Interviewer: The surface at stake is a mostly helical face of the target, the NOG1 N-terminal helical domain-containing protein from Altiarchaeales archaeon. It is largely greasy, with scattered charges and a short loop at one end. Here are the sequences.

Target: MDSKEDAVLARSRDKLKRDVETSVLKSADDILNIAEVAIGDPQRYRAFRSKVLRSANDAVREIKKTIDMNYQVLFVPTNEDIIQVRRPSISDRQV

Starting binder, a minibinder of 82 residues: MLKKVIKKIFKKFIENSEELFKKAIKNKISPKIILLIFFIFFKFFFDVLSDDDPELEKEFKKFVKKAIKKFKKKIKKAKKKK

A model of the two together, with the target as the first chain:
Amino acid sequence: MDSKEDAVLARSRDKLKRDVETSVLKSADDILNIAEVAIGDPQRYRAFRSKVLRSANDAVREIKKTIDMNYQVLFVPTNEDIIQVRRPSISDRQV
Amino acid sequence: MLKKVIKKIFKKFIENSEELFKKAIKNKISPKIILLIFFIFFKFFFDVLSDDDPELEKEFKKFVKKAIKKFKKKIKKAKKKK
Repeated sequence: MDSKEDAVLARSRDKLKRDVETSVLKSADDILNIAEVAIGDPQRYRAFRSKVLRSANDAVREIKKTIDMNYQVLFVPTNEDIIQVRRPSISDRQV
Repeated sequence: MLKKVIKKIFKKFIENSEELFKKAIKNKISPKIILLIFFIFFKFFFDVLSDDDPELEKEFKKFVKKAIKKFKKKIKKAKKKK
């Protein structure tokens, strides 16, 4: 439809994917830092680490799919974005 | 793994999810998409963090339920400010 709206949606989608990936991987890292101190047995820690990292990677993949599948259907730009662009500002009258 | 350590992990996990929630709200993401993201986020960590222990499963679910209630309240308040 409108190619400008498509570009805005694509940038917002890509930003959300990056924010989610960063947050999920940070969560995995924080969990593993706590577990590394608490688990004395290296083999048990490595087994736990493998499970955590697998879960984190799977979560990132599934969330990215969900964003792609639902973002275009469920996300609608709000009137607030349009109003901000069209709203005359008294401060701008200082021309 | 000691129960105290697991609860520390649960708290840290929830803190990180709250930070992501704030970013999603700032970016004006649909509430339905936000809740779907958190459902998936919590689902994939559930098995690892509960370690097939029914008591830990119960505790993790409590933390998650509390977090979801907070998120729904914040979504409601953000809409009401109009």

How does the starting binder cover that face?

Designer: With two helices and the loop between them. Its first helix lies along target residues Asp19 to Ile34, with binder Ile9 on the target's Ile31 and Ile34. Its second helix reaches from the target's Thr66 to Phe48, and the binder's connecting loop meets the target's Leu74 and Phe75. No laboratory measurement supports any of this: the structures and the affinity outcomes are all computed.

Interviewer: Trial 1 combines p.Lys23Arg on the first helix with p.Ile37Val and p.Phe41Arg on the second. What happens?

Designer: Predicted affinity holds about level, so the starting design remains the best design so far. Lys23 rests on the target's Asp19; Arg23 forms a salt bridge with it but sits near the like-charged Lys15. Val37 keeps Ile63 and touches Val20, losing Leu16 and Ile67. Arg41 still covers Val24 and adds hydrogen bonds to Ser23 and Ser27. Gains and losses may simply offset each other.

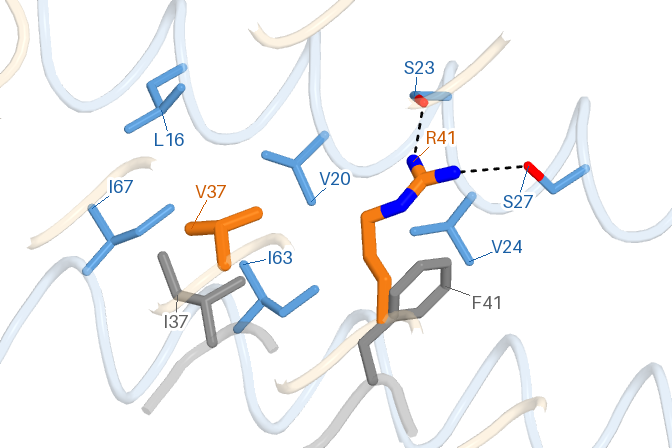
Close-up of p.Phe41Arg and p.Ile37Val near the target's Val24, Ser27 and Ile63, with the old side chains gray, the new ones orange and the target's residues blue. The close-ups each come from a single predicted structure, whose polar contacts are dashed; the discussion ignores those that don't recur across predictions.

Interviewer: Trial 2 places an aromatic ring in the connecting loop, p.Ser30Phe. Does it help?

Designer: There is no clear change in predicted affinity, and the mutation is not kept. Ser30 sits against the target's Leu74. Phe30 pairs backbone to backbone with Leu74 and lays its ring on Val76. The contacts don't show why this added greasy surface brings no benefit.

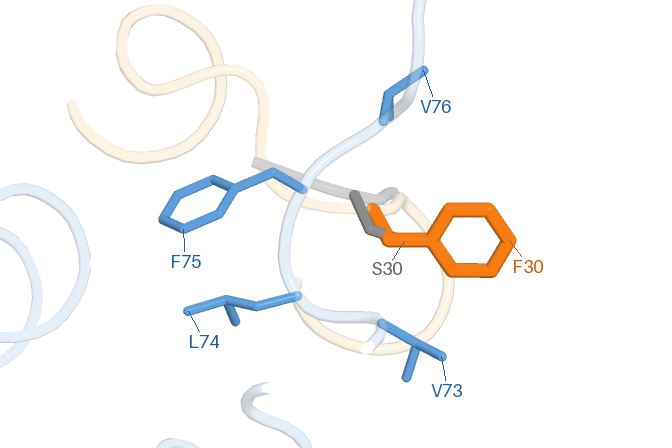
Close-up of p.Ser30Phe beside the target's Val73, Leu74, Phe75 and Val76.

Interviewer: Trial 3 is one mutation in the middle of the second helix, p.Phe44Tyr. It adds a single hydroxyl group.

Designer: Predicted affinity increases, and Tyr44 is carried forward. Phe44 lies against the target's Asp58, Ala59 and Glu62. Tyr44 keeps all three and adds a hydrogen bond to Glu62, while its backbone bonds to Ser55. The likely reason is that a tyrosine stays aromatic yet offers a polar group beside an acidic residue.

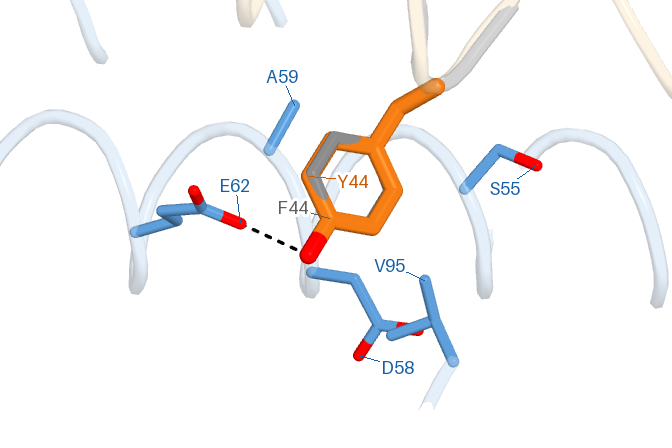
Close-up of p.Phe44Tyr near the target's Ser55, Asp58, Ala59 and Glu62.

Interviewer: Trial 4 changes that position again, p.Tyr44Arg, together with p.Val48Glu one turn further on.

Designer: Predicted affinity decreases sharply, so Tyr44 and Val48 stay. Arg44 makes a salt bridge with the target's Glu62 and still touches Ala59, but loses Asp58 and the backbone bond to Ser55. Val48 covers Phe48, Lys51 and Val52 on the target; Glu48 touches only Ser55. Binder Leu49 also moves from the target's Ile31 to its Phe48, and binder Asp51 gains a salt bridge with Lys51. A charged glutamate probably suits the greasy Phe48 and Val52 poorly, though the trial cannot separate the two mutations.

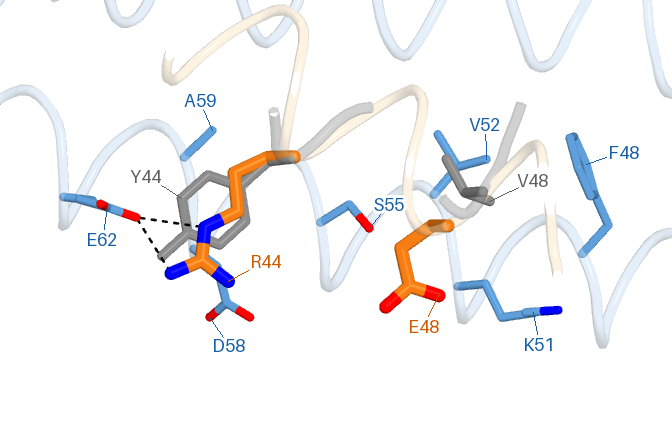
Close-up of p.Tyr44Arg and p.Val48Glu near the target's Phe48, Val52, Ser55 and Glu62.

Interviewer: Trial 5 trims one carbon near the start of the second helix, p.Ile33Val.

Designer: Predicted affinity is essentially unchanged, and Ile33 stays. Ile33 touches the target's Asn70 and Leu74, whereas Val33 keeps only Asn70. Elsewhere, binder Phe45 picks up the target's Ala28. Valine is still greasy and only slightly smaller, which may be why so little changes.

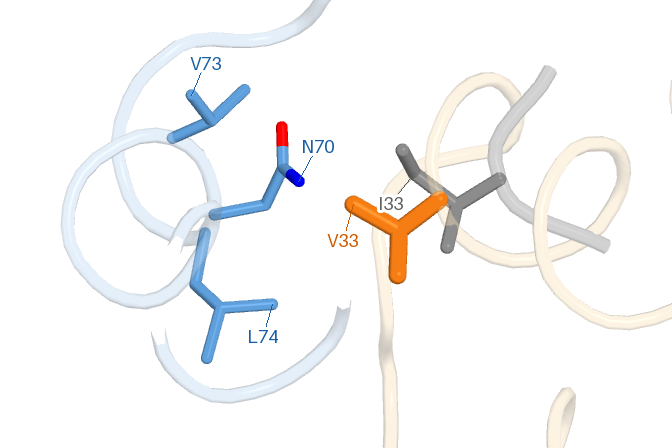
Close-up of p.Ile33Val beside the target's Asn70, Val73 and Leu74.

Interviewer: Trial 6 has three mutations: p.Leu20Phe on the first helix, and p.Leu36Gln and p.Leu49Tyr on the second.

Designer: Predicted affinity falls a long way, and none is kept. Phe20 still covers the target's Val20 and Ser23 but exchanges Asp19 for Leu16. Gln36 keeps Thr66. Tyr49 leaves Ile31 for Phe48. Nearby, Asn16 loses its hydrogen bond to Lys26, and binder Phe41 loses Ser27. The larger rings may disturb their neighbours, but no single mutation can be blamed.

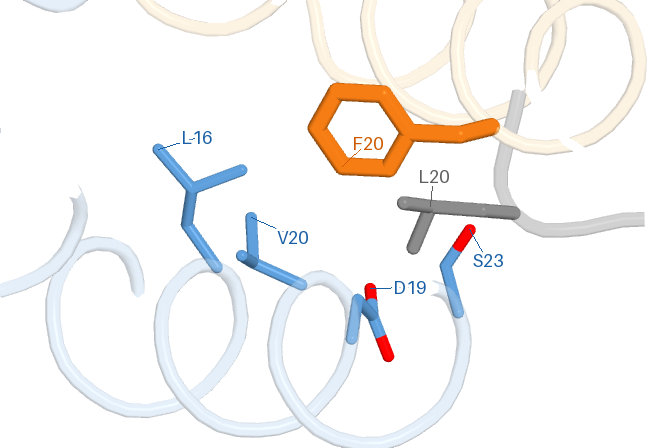
Close-up of p.Leu20Phe among the target's Leu16, Asp19, Val20 and Ser23.

Interviewer: Trial 7 brings back p.Ile33Val, now with p.Phe13Leu on the first helix.

Designer: Once more, predicted affinity barely moves, and the best design so far stands. Leu13 keeps Phe13's contact with the target's Ser27 and adds Ile31. Val33 holds both Asn70 and Leu74 this time. Binder Phe45 gains Ser27 and Ala28, while Tyr44 loses its backbone bond to Ser55. Both replacements remain greasy, in keeping with a small effect.

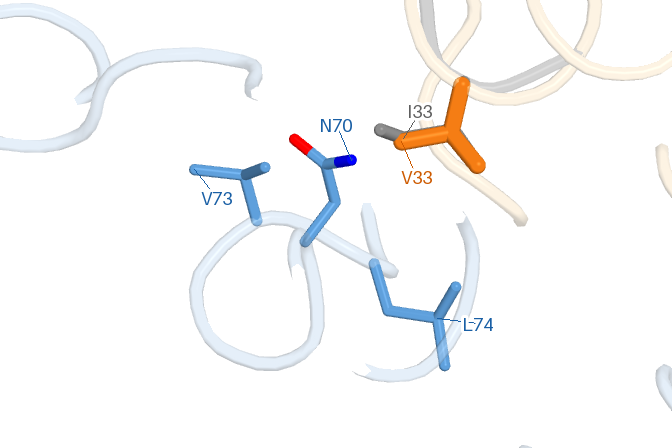
Close-up of p.Ile33Val, from the pair with p.Phe13Leu, beside the target's Asn70 and Leu74.

Interviewer: Trial 8 makes three positions greasier or larger: p.Lys12Phe and p.Leu20Phe on the first helix, and p.Lys28Ile in the loop.

Designer: Predicted affinity drops steeply, and all three are left out. Before the change, Lys12 lies along the target's Asp30 and Ile34, close to the like-charged Lys26; Leu20 covers Asp19, Val20 and Ser23; Lys28 only grazes Leu74 and Phe75. Afterwards the model settles on no trustworthy binding arrangement, so the new contacts cannot be read and the cause stays open.

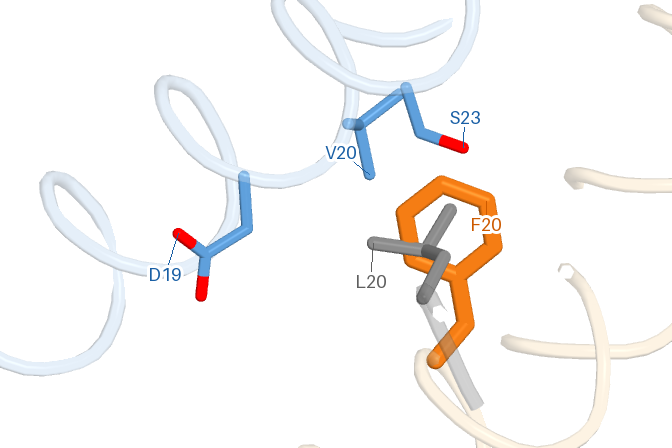
Close-up of p.Leu20Phe near the target's Asp19, Val20 and Ser23.

Interviewer: Trial 9 is p.Leu49Ile, at the far end of the second helix. The two side chains have the same atoms, arranged differently.

Designer: Predicted affinity decreases, so Leu49 stays. Leu49 sits firmly on the target's Ile31, but Ile49 merely grazes it. Binder Phe45 gains Ala28, apparently without making up the difference. Since size and greasiness match, the side chain's shape is the likely reason.

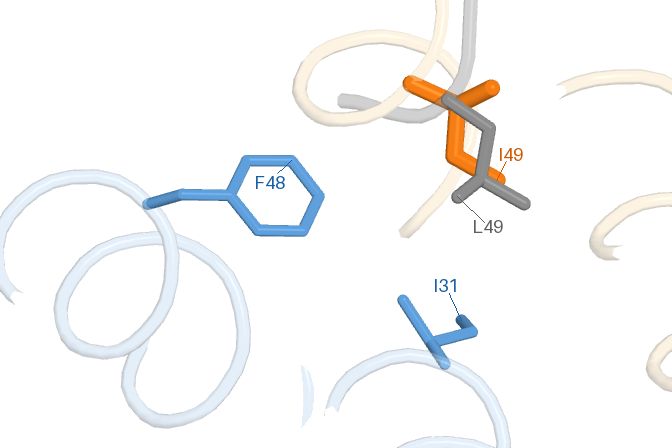
Close-up of p.Leu49Ile near the target's Ile31 and Phe48.

Interviewer: Trial 10 pairs p.Lys23Met on the first helix with p.Ile29Val in the loop.

Designer: Predicted affinity increases, and both mutations join Tyr44 in the best design so far. Lys23 touches only the target's Asp19; Met23 keeps it and adds Leu16 and Val20. Val29 holds Leu16 and Phe75 but gives up Leu74. The binder also shifts: the Ser30 side chain now bonds to the backbone of Val73, while Asn16 loses its bond to Lys26. Uncharged methionine plausibly suits Leu16 and Val20 better than lysine, but the two mutations' shares remain unknown.

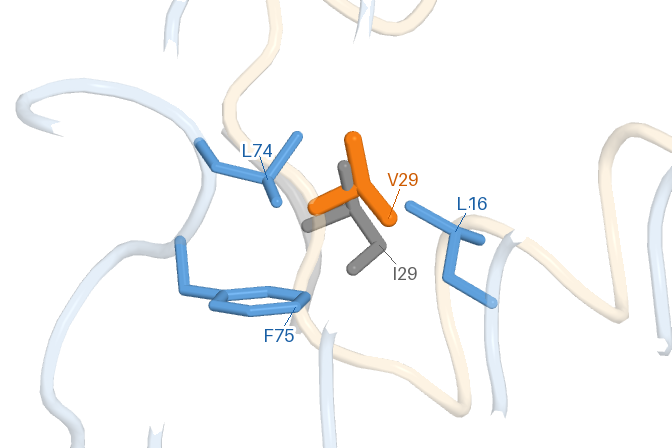
Close-up of p.Ile29Val beside the target's Leu16, Leu74 and Phe75.

Interviewer: Trial 11 combines p.Lys12Phe on the first helix with p.Leu36Thr and p.Ile37Val on the second.

Designer: Predicted affinity decreases greatly, and the three are dropped. Lys12 starts on the target's Asp30 and Ile34, Leu36 on Thr66, and Ile37 on Ile63. With the mutations, the model again finds no dependable pose, so no new contact can be trusted. Phe12 has now been present in two such failures, each time in company, which is suggestive but not proof.

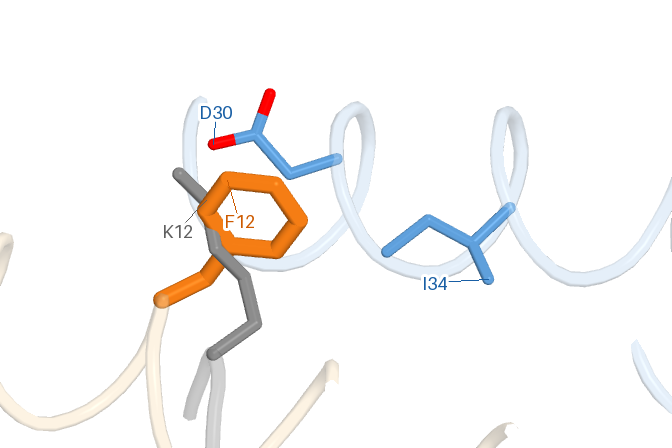
Close-up of p.Lys12Phe near the target's Asp30 and Ile34.

Interviewer: Trial 12 pairs p.Asn27Leu, at the end of the first helix, with p.Leu49Lys.

Designer: Predicted affinity declines heavily, and neither is kept. Leu27 does improve on Asn27's faint contacts, settling on the target's Lys15 and Leu16. Lys49, however, gives up Ile31 and just brushes Phe48. Met23 also loses Val20, and binder Lys43 loses a salt bridge with Glu62. A charged lysine is probably a poor partner for Ile31, although the pair is not separated.

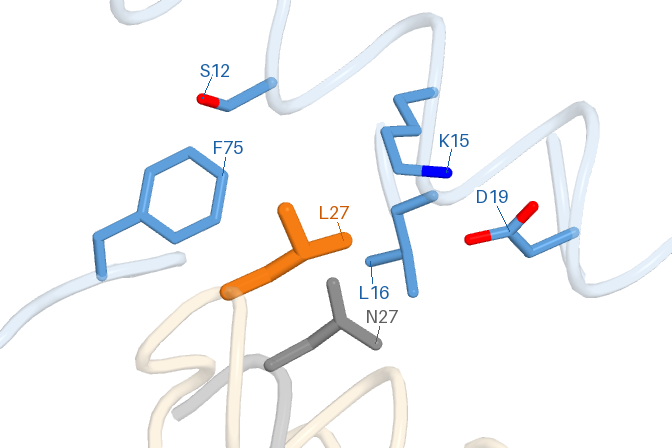
Close-up of p.Asn27Leu near the target's Lys15, Leu16, Asp19 and Phe75.

Interviewer: Trial 13 reverses a charge on the first helix, p.Lys8Glu.

Designer: The prediction hardly changes, and Lys8 remains. Both side chains rest against the target's Ile34, and with Glu8 the binder's Asn16 regains its hydrogen bond to Lys26. As Ile34 is uncharged, the sign of the charge may matter little here.

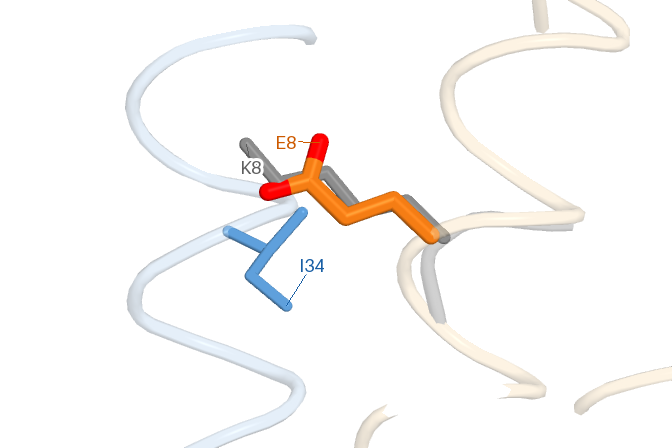
Close-up of p.Lys8Glu beside the target's Ile34.

Interviewer: Trial 14 has p.Lys8Gln with p.Val29Trp, a much larger loop residue.

Designer: Predicted affinity decreases by a wide margin, so both are set aside. Gln8 keeps Ile34. Trp29 holds the target's Leu16 and reaches Val20 but loses Phe75. The binder shifts, and Met23's contact with Val20, Ser30's bond to the Val73 backbone and Lys43's salt bridge with Glu62 all go. Tryptophan's bulk is the likelier problem, though this pair alone cannot prove it.

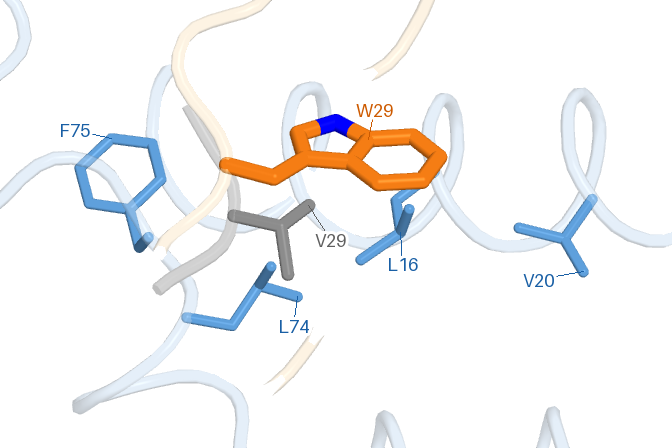
Close-up of p.Val29Trp near the target's Leu16, Val20, Leu74 and Phe75.

Interviewer: Trial 15 combines p.Met23Leu and p.Lys26Tyr on the first helix with p.Val29Asp in the loop.

Designer: Predicted affinity is much lower, and none is carried forward. Leu23 keeps the target's Asp19 but loses Leu16 and Val20. Position 26 has no steady target contact before or after. Asp29 leaves Leu16 and Phe75 to bond with Tyr71. The binder shifts, and the loop's hydrogen bonds from Lys28 and Ser30 to Val76, Val73 and Leu74 disappear. A charged aspartate probably fits poorly where valine meets greasy residues, but the mutations came together.

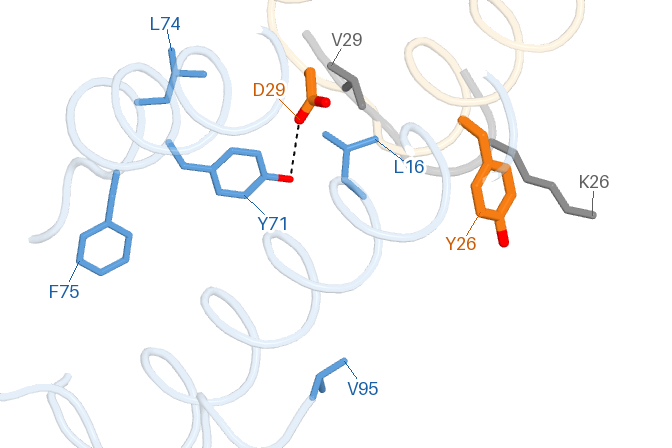
Close-up of p.Val29Asp and p.Lys26Tyr near the target's Leu16, Tyr71 and Phe75.

Interviewer: Trial 16 tests position 36 alone, with p.Leu36Lys on the second helix.

Designer: Predicted affinity stays about where it is, and Leu36 is retained. Leucine and lysine both lie against the target's Thr66. Threonine is small and partly polar, so it may accept either.

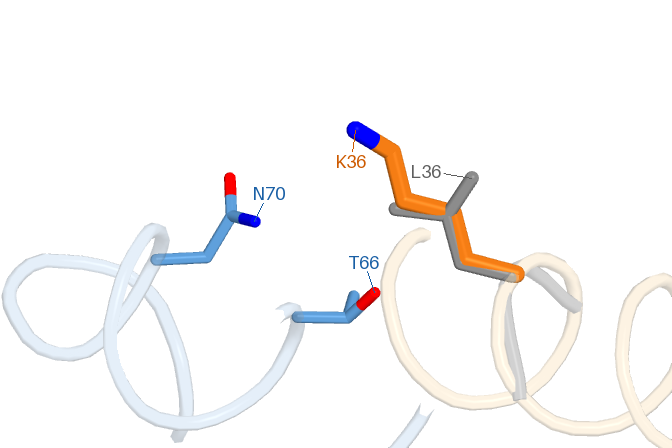
Close-up of p.Leu36Lys beside the target's Thr66 and Asn70.

Interviewer: Trial 17 joins p.Ala24Leu on the first helix with p.Ile40Leu and p.Phe41Tyr on the second.

Designer: Predicted affinity increases, and all three enter the best design so far. Leu24 lightly touches the target's Leu16 and Val20, where Ala24 has no steady contact. Leu40 keeps Glu62 and Ile63 but loses Thr66. Tyr41 retains Val24 and Ser27 and adds a hydrogen bond to Ser27. There are costs: Tyr44 loses its bond to Glu62, and so does Lys43. Tyr41's added polar contact may contribute, but credit cannot be divided among the three.

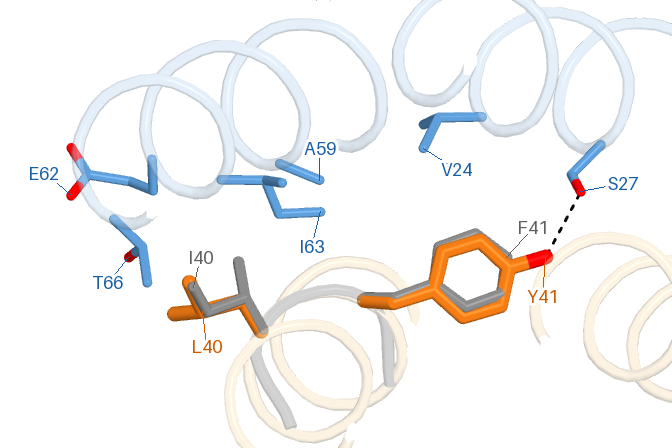
Close-up of p.Ile40Leu and p.Phe41Tyr near the target's Val24, Ser27, Glu62 and Ile63.

Interviewer: Trial 18 is p.Ala78Leu, on the binder's third helix near its tail.

Designer: Predicted affinity shows no meaningful shift, and Ala78 stays. Neither side chain has a steady contact with the target, which fits the lack of effect.

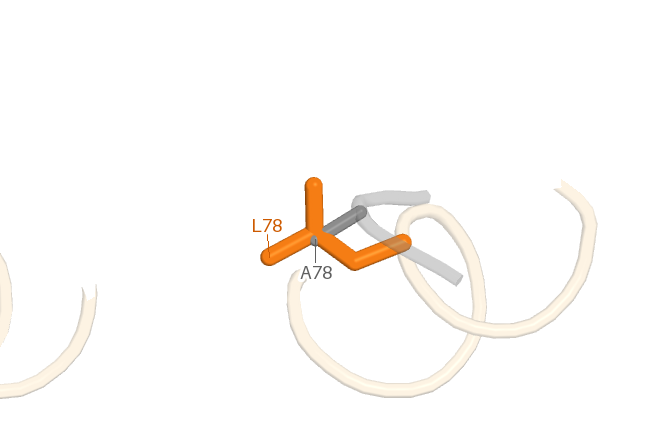
Close-up of p.Ala78Leu on the binder's third helix, with no target residue close enough to be drawn.

Interviewer: Which design is the overall best, then?

Designer: The one from trial 17, carrying Met23, Leu24, Val29, Leu40, Tyr41 and Tyr44. Its predicted affinity is far higher than the starting design's.

Final binder: MLKKVIKKIFKKFIENSEELFKMLIKNKVSPKIILLIFFLYFKYFFDVLSDDDPELEKEFKKFVKKAIKKFKKKIKKAKKKK

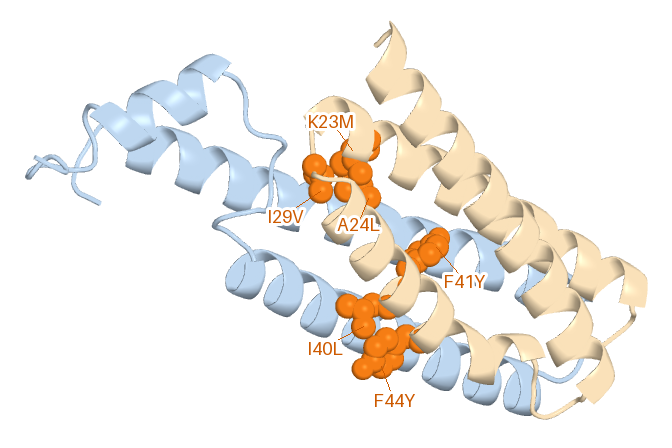
The whole final complex, with the target pale blue, the binder pale orange and the side chains that differ from the start shown as orange spheres.

Interviewer: What does this target want from a binder?

Designer: The predictions favor a greasy core with a few well-placed polar groups. On the second helix, position 44 favors tyrosine over phenylalanine, the clearest single gain. Position 49 favors leucine, which sits on the target's Ile31; isoleucine alone lowers the prediction, and tyrosine and lysine appear only in failing combinations. Position 48 should probably stay greasy against Phe48 and Val52. Tyrosine at 41 looks good beside Val24 and Ser27, though it arrived with other mutations.

On the first helix, methionine at 23 seems to suit Leu16 and Val20, and in the loop a modest valine at 29 suits Leu16 and Phe75. That support comes from a pair, and tryptophan or aspartate at 29 appears only in losing combinations. It is sensible to avoid phenylalanine at 12 and 20, with the same caution about company.

Some positions are forgiving. Valine at 33 and lysine at 36 cost little, as does glutamate at 8. Position 78, away from the target, offers little to gain. So the predictions favor keeping the greasy contacts, adding polar groups where the target can answer them, and testing bulky or charged replacements one at a time.